How can a small protein grip a helical surface where hydrophobic side chains lie among charged and amide groups? Burying the former is favorable, but the latter need new partners when they lose water. This is the problem posed by a tetratricopeptide repeat protein from Snodgrassella alvi. All structures and outcomes here are computed predictions, with nothing measured at the bench.

Target sequence: MATAQYNLGLMYFEGKASKQNYEKAAEYFQLAAAQGEAAAQANLGYLYDTGKGVRQDYIKALEYYLLAANQGNSSAQCNLGNMYENGHGVVQDYAKAVEYYQLAAKQEDANAQFTLGLIYLNGTGVKPNKRMAMELLRKSCENGKQEACEIYGQLK

Starting minibinder, 63 residues: VFSLFSDDDDDDDDVDEIMIIFEILLEPYKKYQRRRAANGDDVDDGVGAQLKRSIMQLQKRLQ

Predicted complex (target, then binder):
Amino acid sequence: MATAQYNLGLMYFEGKASKQNYEKAAEYFQLAAAQGEAAAQANLGYLYDTGKGVRQDYIKALEYYLLAANQGNSSAQCNLGNMYENGHGVVQDYAKAVEYYQLAAKQEDANAQFTLGLIYLNGTGVKPNKRMAMELLRKSCENGKQEACEIYGQLK
Amino acid sequence: VFSLFSDDDDDDDDVDEIMIIFEILLEPYKKYQRRRAANGDDVDDGVGAQLKRSIMQLQKRLQ
């Protein structure tokens, strides 16, 4: 039941098999999230984070991301990092942002690896470290992030 | 080399390295902006924001 509800939510979210409909996506993700489906919790958090299909609500986004992140969902961990980096629904905290990005990056999340790599290049909340950045960008590239491949190749 | 007037501020960020990194990030950022303009894509996949923030932080370090 929860997996089927999640898959229906994803269908409306992506618009591949039906016309994209974020309101329908949110309805199905809510049903699956209420049953503990981590992927649905992460995607519902994203809809509240962005205001797609629901009224934007950073507090709800945080709640759903935390539920998913506590189940090990790397996308939710990465998005929590983004919320702390930007102070969305929380007081801005670069150290906490890096901690969440590191959790996701250790799970080979290419977006988290890319973001953390850029953080070490630009020095936001950490001392710049080109060697660390290149390692993270290399991993992000290997995990499919084309932008990381381009940047890593020029740094190399 | 007569260091009595030397300013210890020369342990600042390496301006040349910062400029190189800045230039390396600009092209992926420009590609992202062209993609959004051409497609009218209102979904932010996060790449543009991440690159823009990095570029802005590097500019800040140059000041």

Residues belong to the binder unless marked as the target's.

Q: What follows from L to A at position 25, K to Y at position 31 and Q to V at position 57?

A: The design ranks far lower than the start. Originally L25 rests against target I151, K31 pairs with target E150, and Q57 touches target N122. The model cannot place the variant reliably, and no single mutation can be blamed.

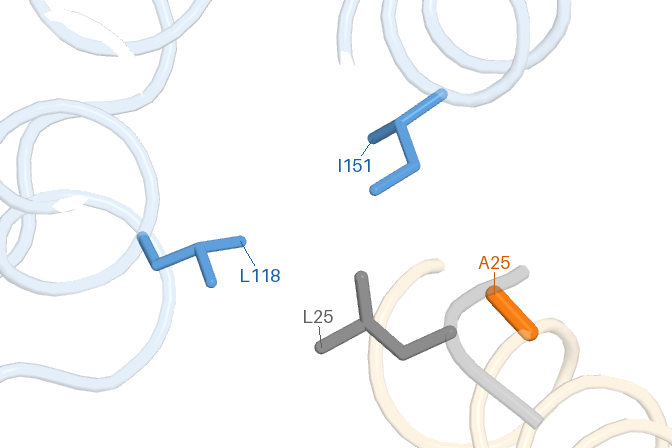
L to A at position 25 is overlaid near target L118 and I151, with the old side chain gray, the new orange and target residues blue. These views use one predicted model apiece and draw its polar contacts as dashes; the discussion ignores those that don't recur across predictions.

Q: How does R to N at position 61 fare?

A: It is predicted to be harmful. R61, in helix 2, hydrogen-bonds to the backbone of target L121 and N122 and touches target P128. Asparagine may lack the reach, though its pose is too uncertain to tell.

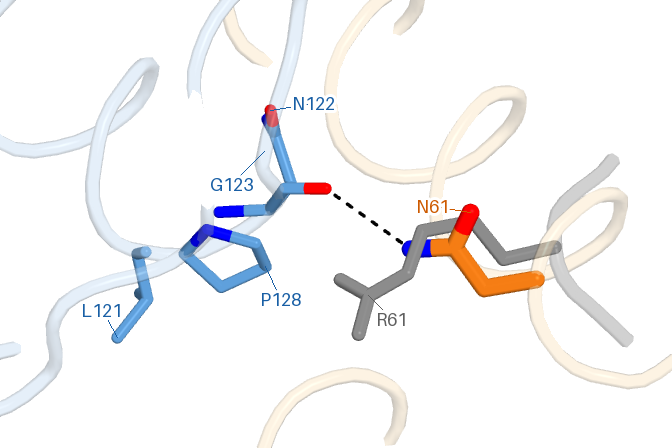
R to N at position 61 appears with target L121, N122 and P128.

Q: What about V to T at position 47?

A: The rank holds steady, and V47 stays. Valine touches target E147, while threonine also meets target F114 and hydrogen-bonds to target K145. Hydrogen bonds lost at Q50 and R61 may offset this.

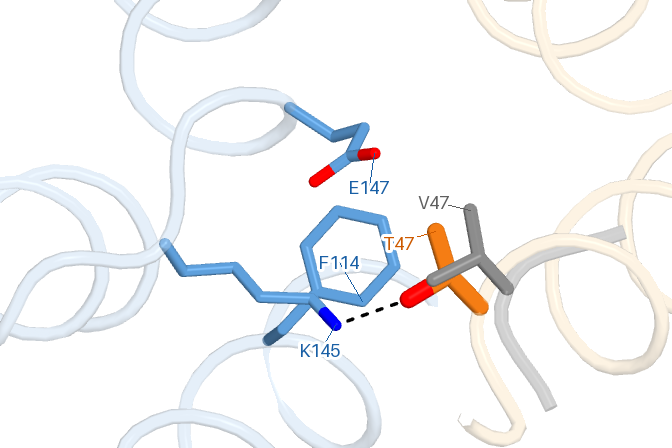
V to T at position 47 appears with target F114, K145 and E147.

Q: What comes of E to R at position 27, V to F at position 43 and Q to L at position 57?

A: The design is less likely to bind, by the model. Of the original residues, only Q57 has a steady partner, target N122. With no dependable new pose, the cause stays open.

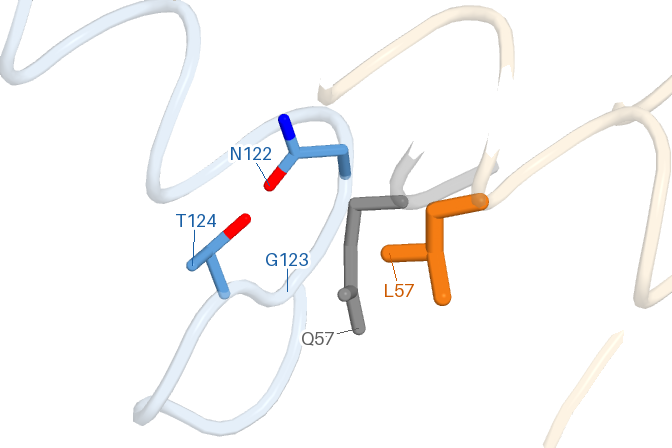
Q to L at position 57 appears with target N122, G123 and T124.

Q: Does R to A at position 34 matter?

A: It is predicted to be harmless, but is not kept. Neither residue makes lasting contact with the target from this spot on helix 1.

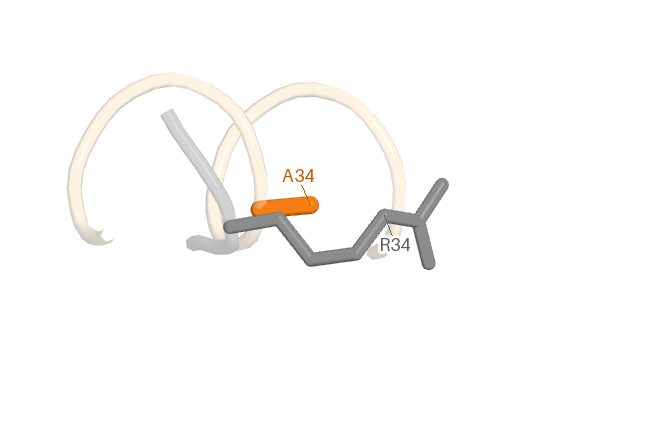
R to A at position 34 is shown, with no target residue close enough to draw.

Q: What happens with I to V at position 21, I to Y at position 24 and V to Y at position 43?

A: The modelled interaction gets much weaker, leaving no trustworthy pose. Beforehand, I21 contacts target L121, I24 nestles against target I151, Q154 and L155, and V43 has no steady partner. Disturbed hydrophobic packing along helix 1 is a plausible cause.

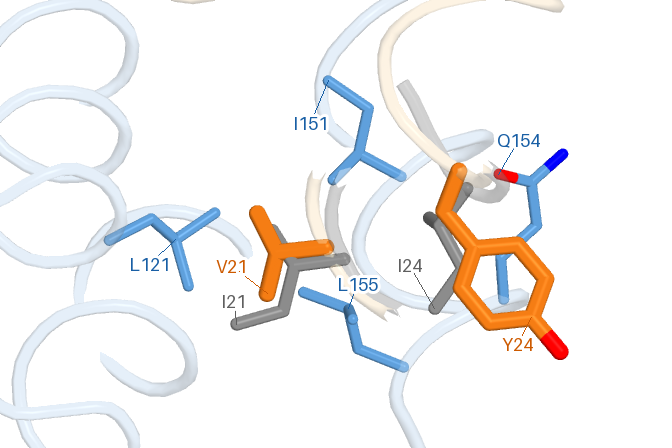
I to V at position 21 and I to Y at position 24 appear with target L121, I151, Q154 and L155.

Q: How about D to L at position 13, A to Q at position 49 and Q to A at position 50?

A: This ranks higher and becomes the best design so far. Unlike aspartate, leucine in the loop settles against target N122 and P128. Position 49 stays unengaged, while A50 touches target F114 and T115 without glutamine's hydrogen bond to the latter. The pose shifts, bringing Y32 onto target E147 and parting K31 from target E150. New nonpolar contact may help, but the credit belongs to the set.

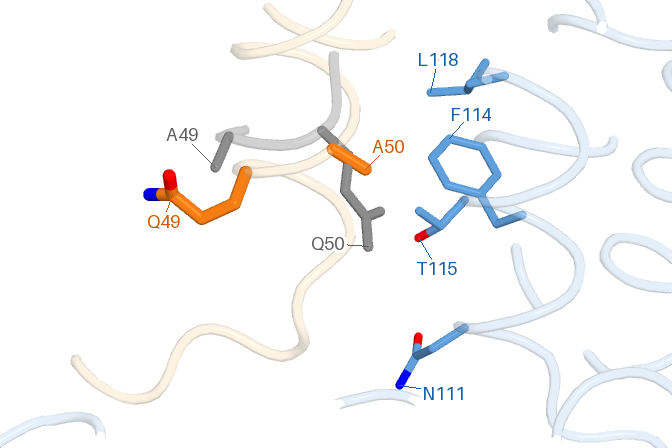
A to Q at position 49 and Q to A at position 50 appear with target N111, F114, T115 and L118.

Q: What results from F to D at position 5, R to L at position 35 and L to F at position 51?

A: The design ranks lower than the new best. Position 5 lets go of target K130, and position 35 loses its salt bridge to target E147. In a shifted pose, F51 keeps target F114 but trades target L118 for E147 and I151, perhaps because a ring fits poorly in leucine's place.

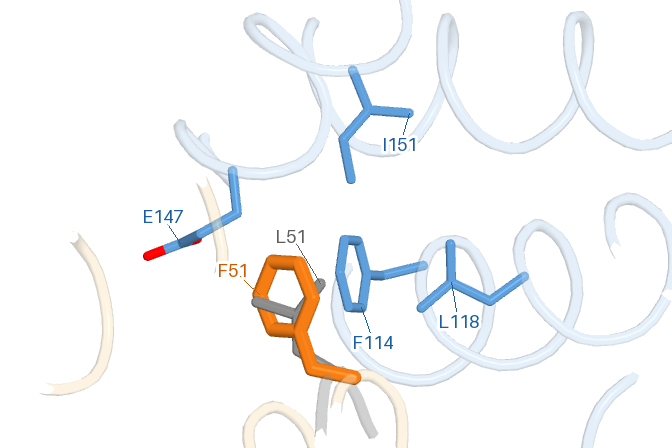
L to F at position 51 appears with target F114, L118, E147 and I151.

Q: And D to N at position 8?

A: The modelled interaction is essentially unchanged, and the mutation is dropped. D8 has no steady partner, and asparagine only grazes target K130. Contacts gained at F2 and K31 bring no clear benefit.

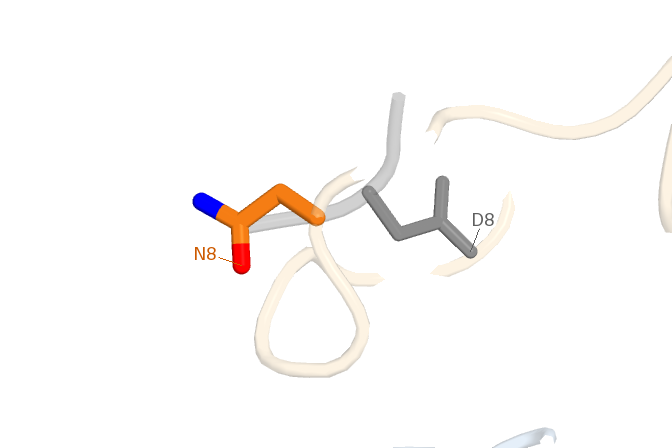
D to N at position 8 is shown, with no target residue close enough to draw.

Q: What does P to S at position 28 do?

A: It is predicted to be helpful and is carried forward. Both residues touch target I151, so that contact does not explain the gain. Serine restores the backbone NH that proline lacks, which may steady helix 1. The loop also rearranges: D11 reaches target P128 and N129, and L13 moves to target K130.

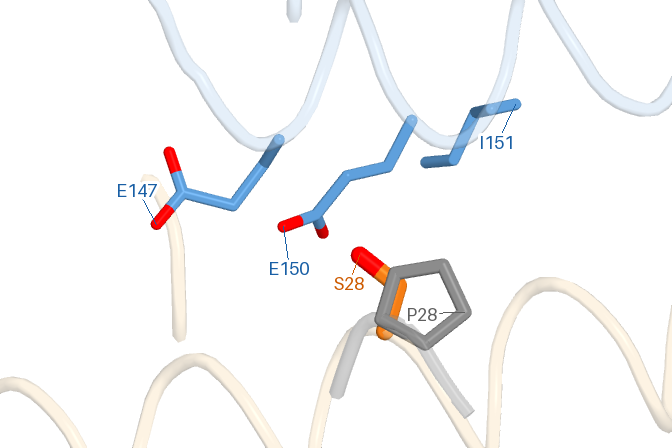
P to S at position 28 appears with target E147, E150 and I151.

Q: What follows from I to A at position 21, V to T at position 47 and R to K at position 53?

A: The modelled interaction gets stronger, making this the best design so far. Where I21 leaned on target L121, alanine only brushes it. T47 adds a hydrogen bond to target K145, and K53 keeps the salt bridge to target E85 while hydrogen-bonding to target N86. Elsewhere, L4 meets target K130 and M134, and D11 pairs backbones with target K130. Threonine alone made no difference earlier, so the gain may depend on the other mutations or the changed background.

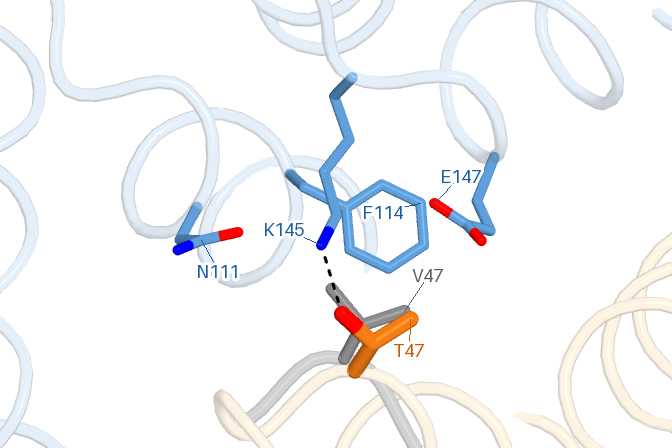
V to T at position 47 appears with target N111, F114, K145 and E147.

Q: How do L to F at position 13, E to I at position 17 and S to L at position 54 fare?

A: The design ranks far lower, with no reliable placement. L13 had lain against target L121 and K130. Isoleucine cannot reproduce the salt bridge from E17 to target K130, nor leucine the hydrogen bond from S54 to target N122, so lost polar pairing may contribute.

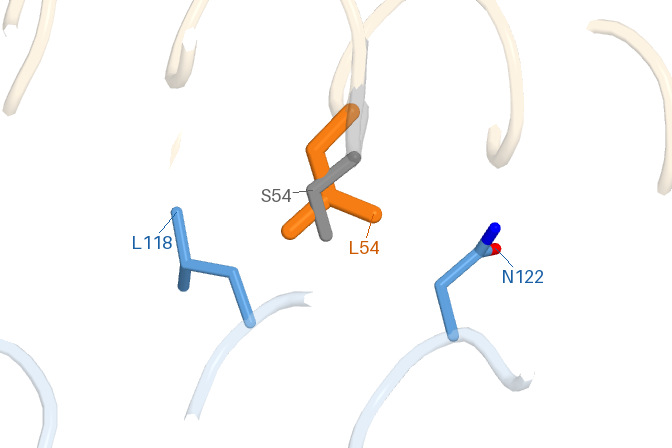
S to L at position 54 appears with target L118 and N122.

Q: What about V to I at position 1, E to F at position 17 and S to E at position 54?

A: Together they are predicted to be harmful. Position 1 loses its backbone hydrogen bond to target L155, and neighboring F2 sheds contacts. F17 touches target L121 and K130 but forms no salt bridge. E54 hydrogen-bonds to target N122 and T124, yet sits near target E85, which probably repels it.

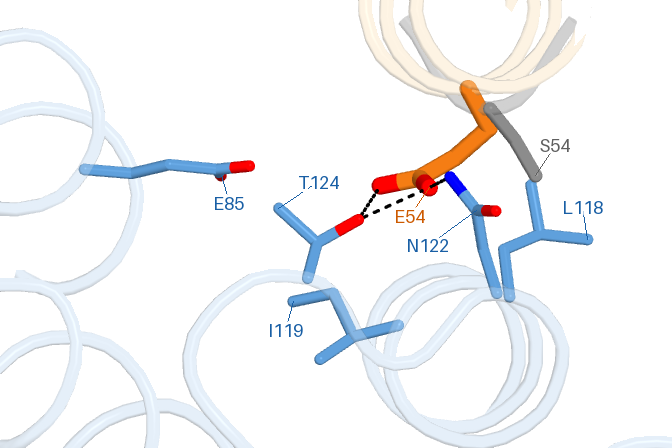
S to E at position 54 appears with target E85, L118, N122 and T124.

Q: What comes of Y to N at position 32, L to R at position 51 and R to M at position 61?

A: By the model, binding becomes much less likely. Position 32 loses target E147, position 61 remains marginal, and the pose shifts. R51 forms a salt bridge with target E147 but abandons target F114 and L118, suggesting that a charge pair is a poor substitute for leucine's packing.

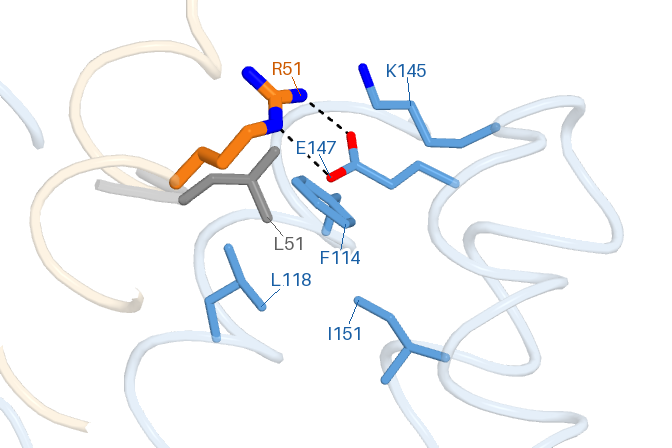
L to R at position 51 appears with target F114, L118, K145 and E147.

Q: Does Q to R at position 57 matter?

A: The design ranks about the same, so Q57 stays. Arginine retains the contact with target N122 and adds a hydrogen bond to target T124, which may be worth little in competition with water.

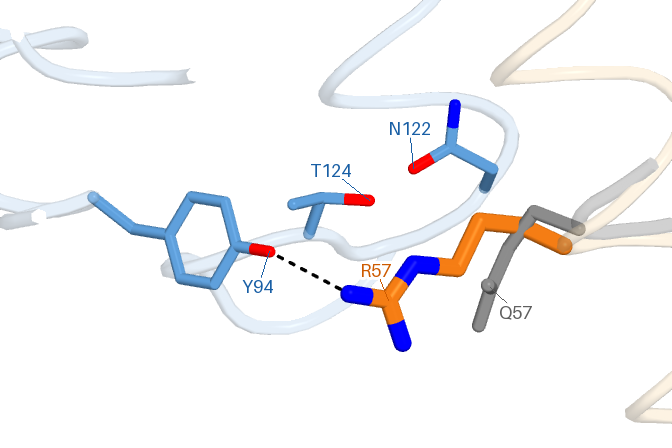
Q to R at position 57 appears with target Y94, N122 and T124.

Q: What happens with D to H at position 11, L to A at position 25 and Q to K at position 49?

A: The modelled interaction gets far weaker. H11 keeps a backbone hydrogen bond to target K130 but lacks aspartate's salt bridge to target R131. A25 still touches target I151 but no longer reaches target L118. K49 forfeits the hydrogen bond that Q49 by now makes to target N82. Any of these losses could matter.

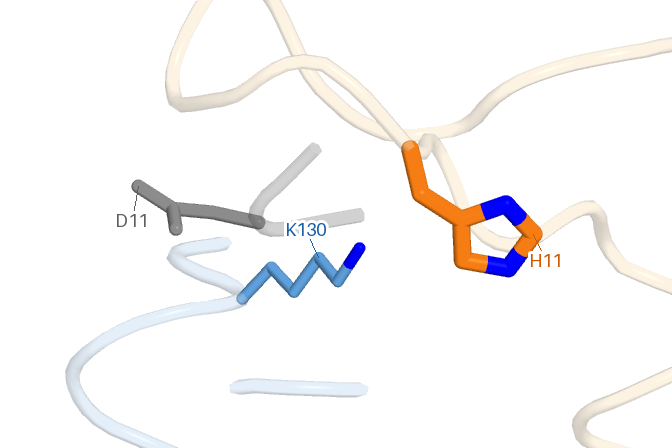
D to H at position 11 is overlaid near target K130.

The overall best design carries L13, A21, S28, T47, Q49, A50 and K53. It ranks far higher than the start, and its interface is predicted with confidence.

Final sequence: VFSLFSDDDDDDLDVDEIMIAFEILLESYKKYQRRRAANGDDVDDGTGQALKKSIMQLQKRLQ

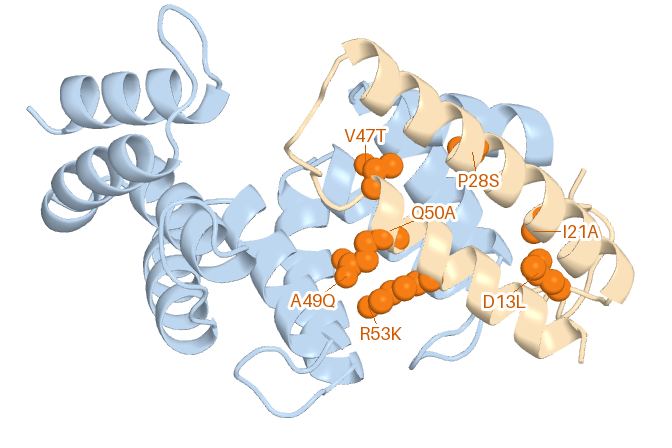
The final complex shows the target in pale blue and the binder in pale orange, with side chains that differ from the start as orange spheres.

The predictions favor an aliphatic center: I24 and L25 against target I151, and L51 against target F114 and L118. In the loop, hydrophobic F2, L4 and L13 cover the region around target L121, K130 and M134. Complementary charges surround these contacts, with D11, E17 and D45 meeting target R131, K130 and K145 respectively, R35 meeting target E147 and E150, and K53 meeting target E85. Small hydroxyl side chains suit positions 47 and 54, facing target K145 and N122, and serine is preferred to proline at position 28.

The predictions argue against shrinking L25, placing an aromatic ring at position 24, putting a ring or a positive charge at position 51, enlarging S54, or removing the charges at positions 11, 17 and 35. Each of these cautions is an inference from mutations made in groups.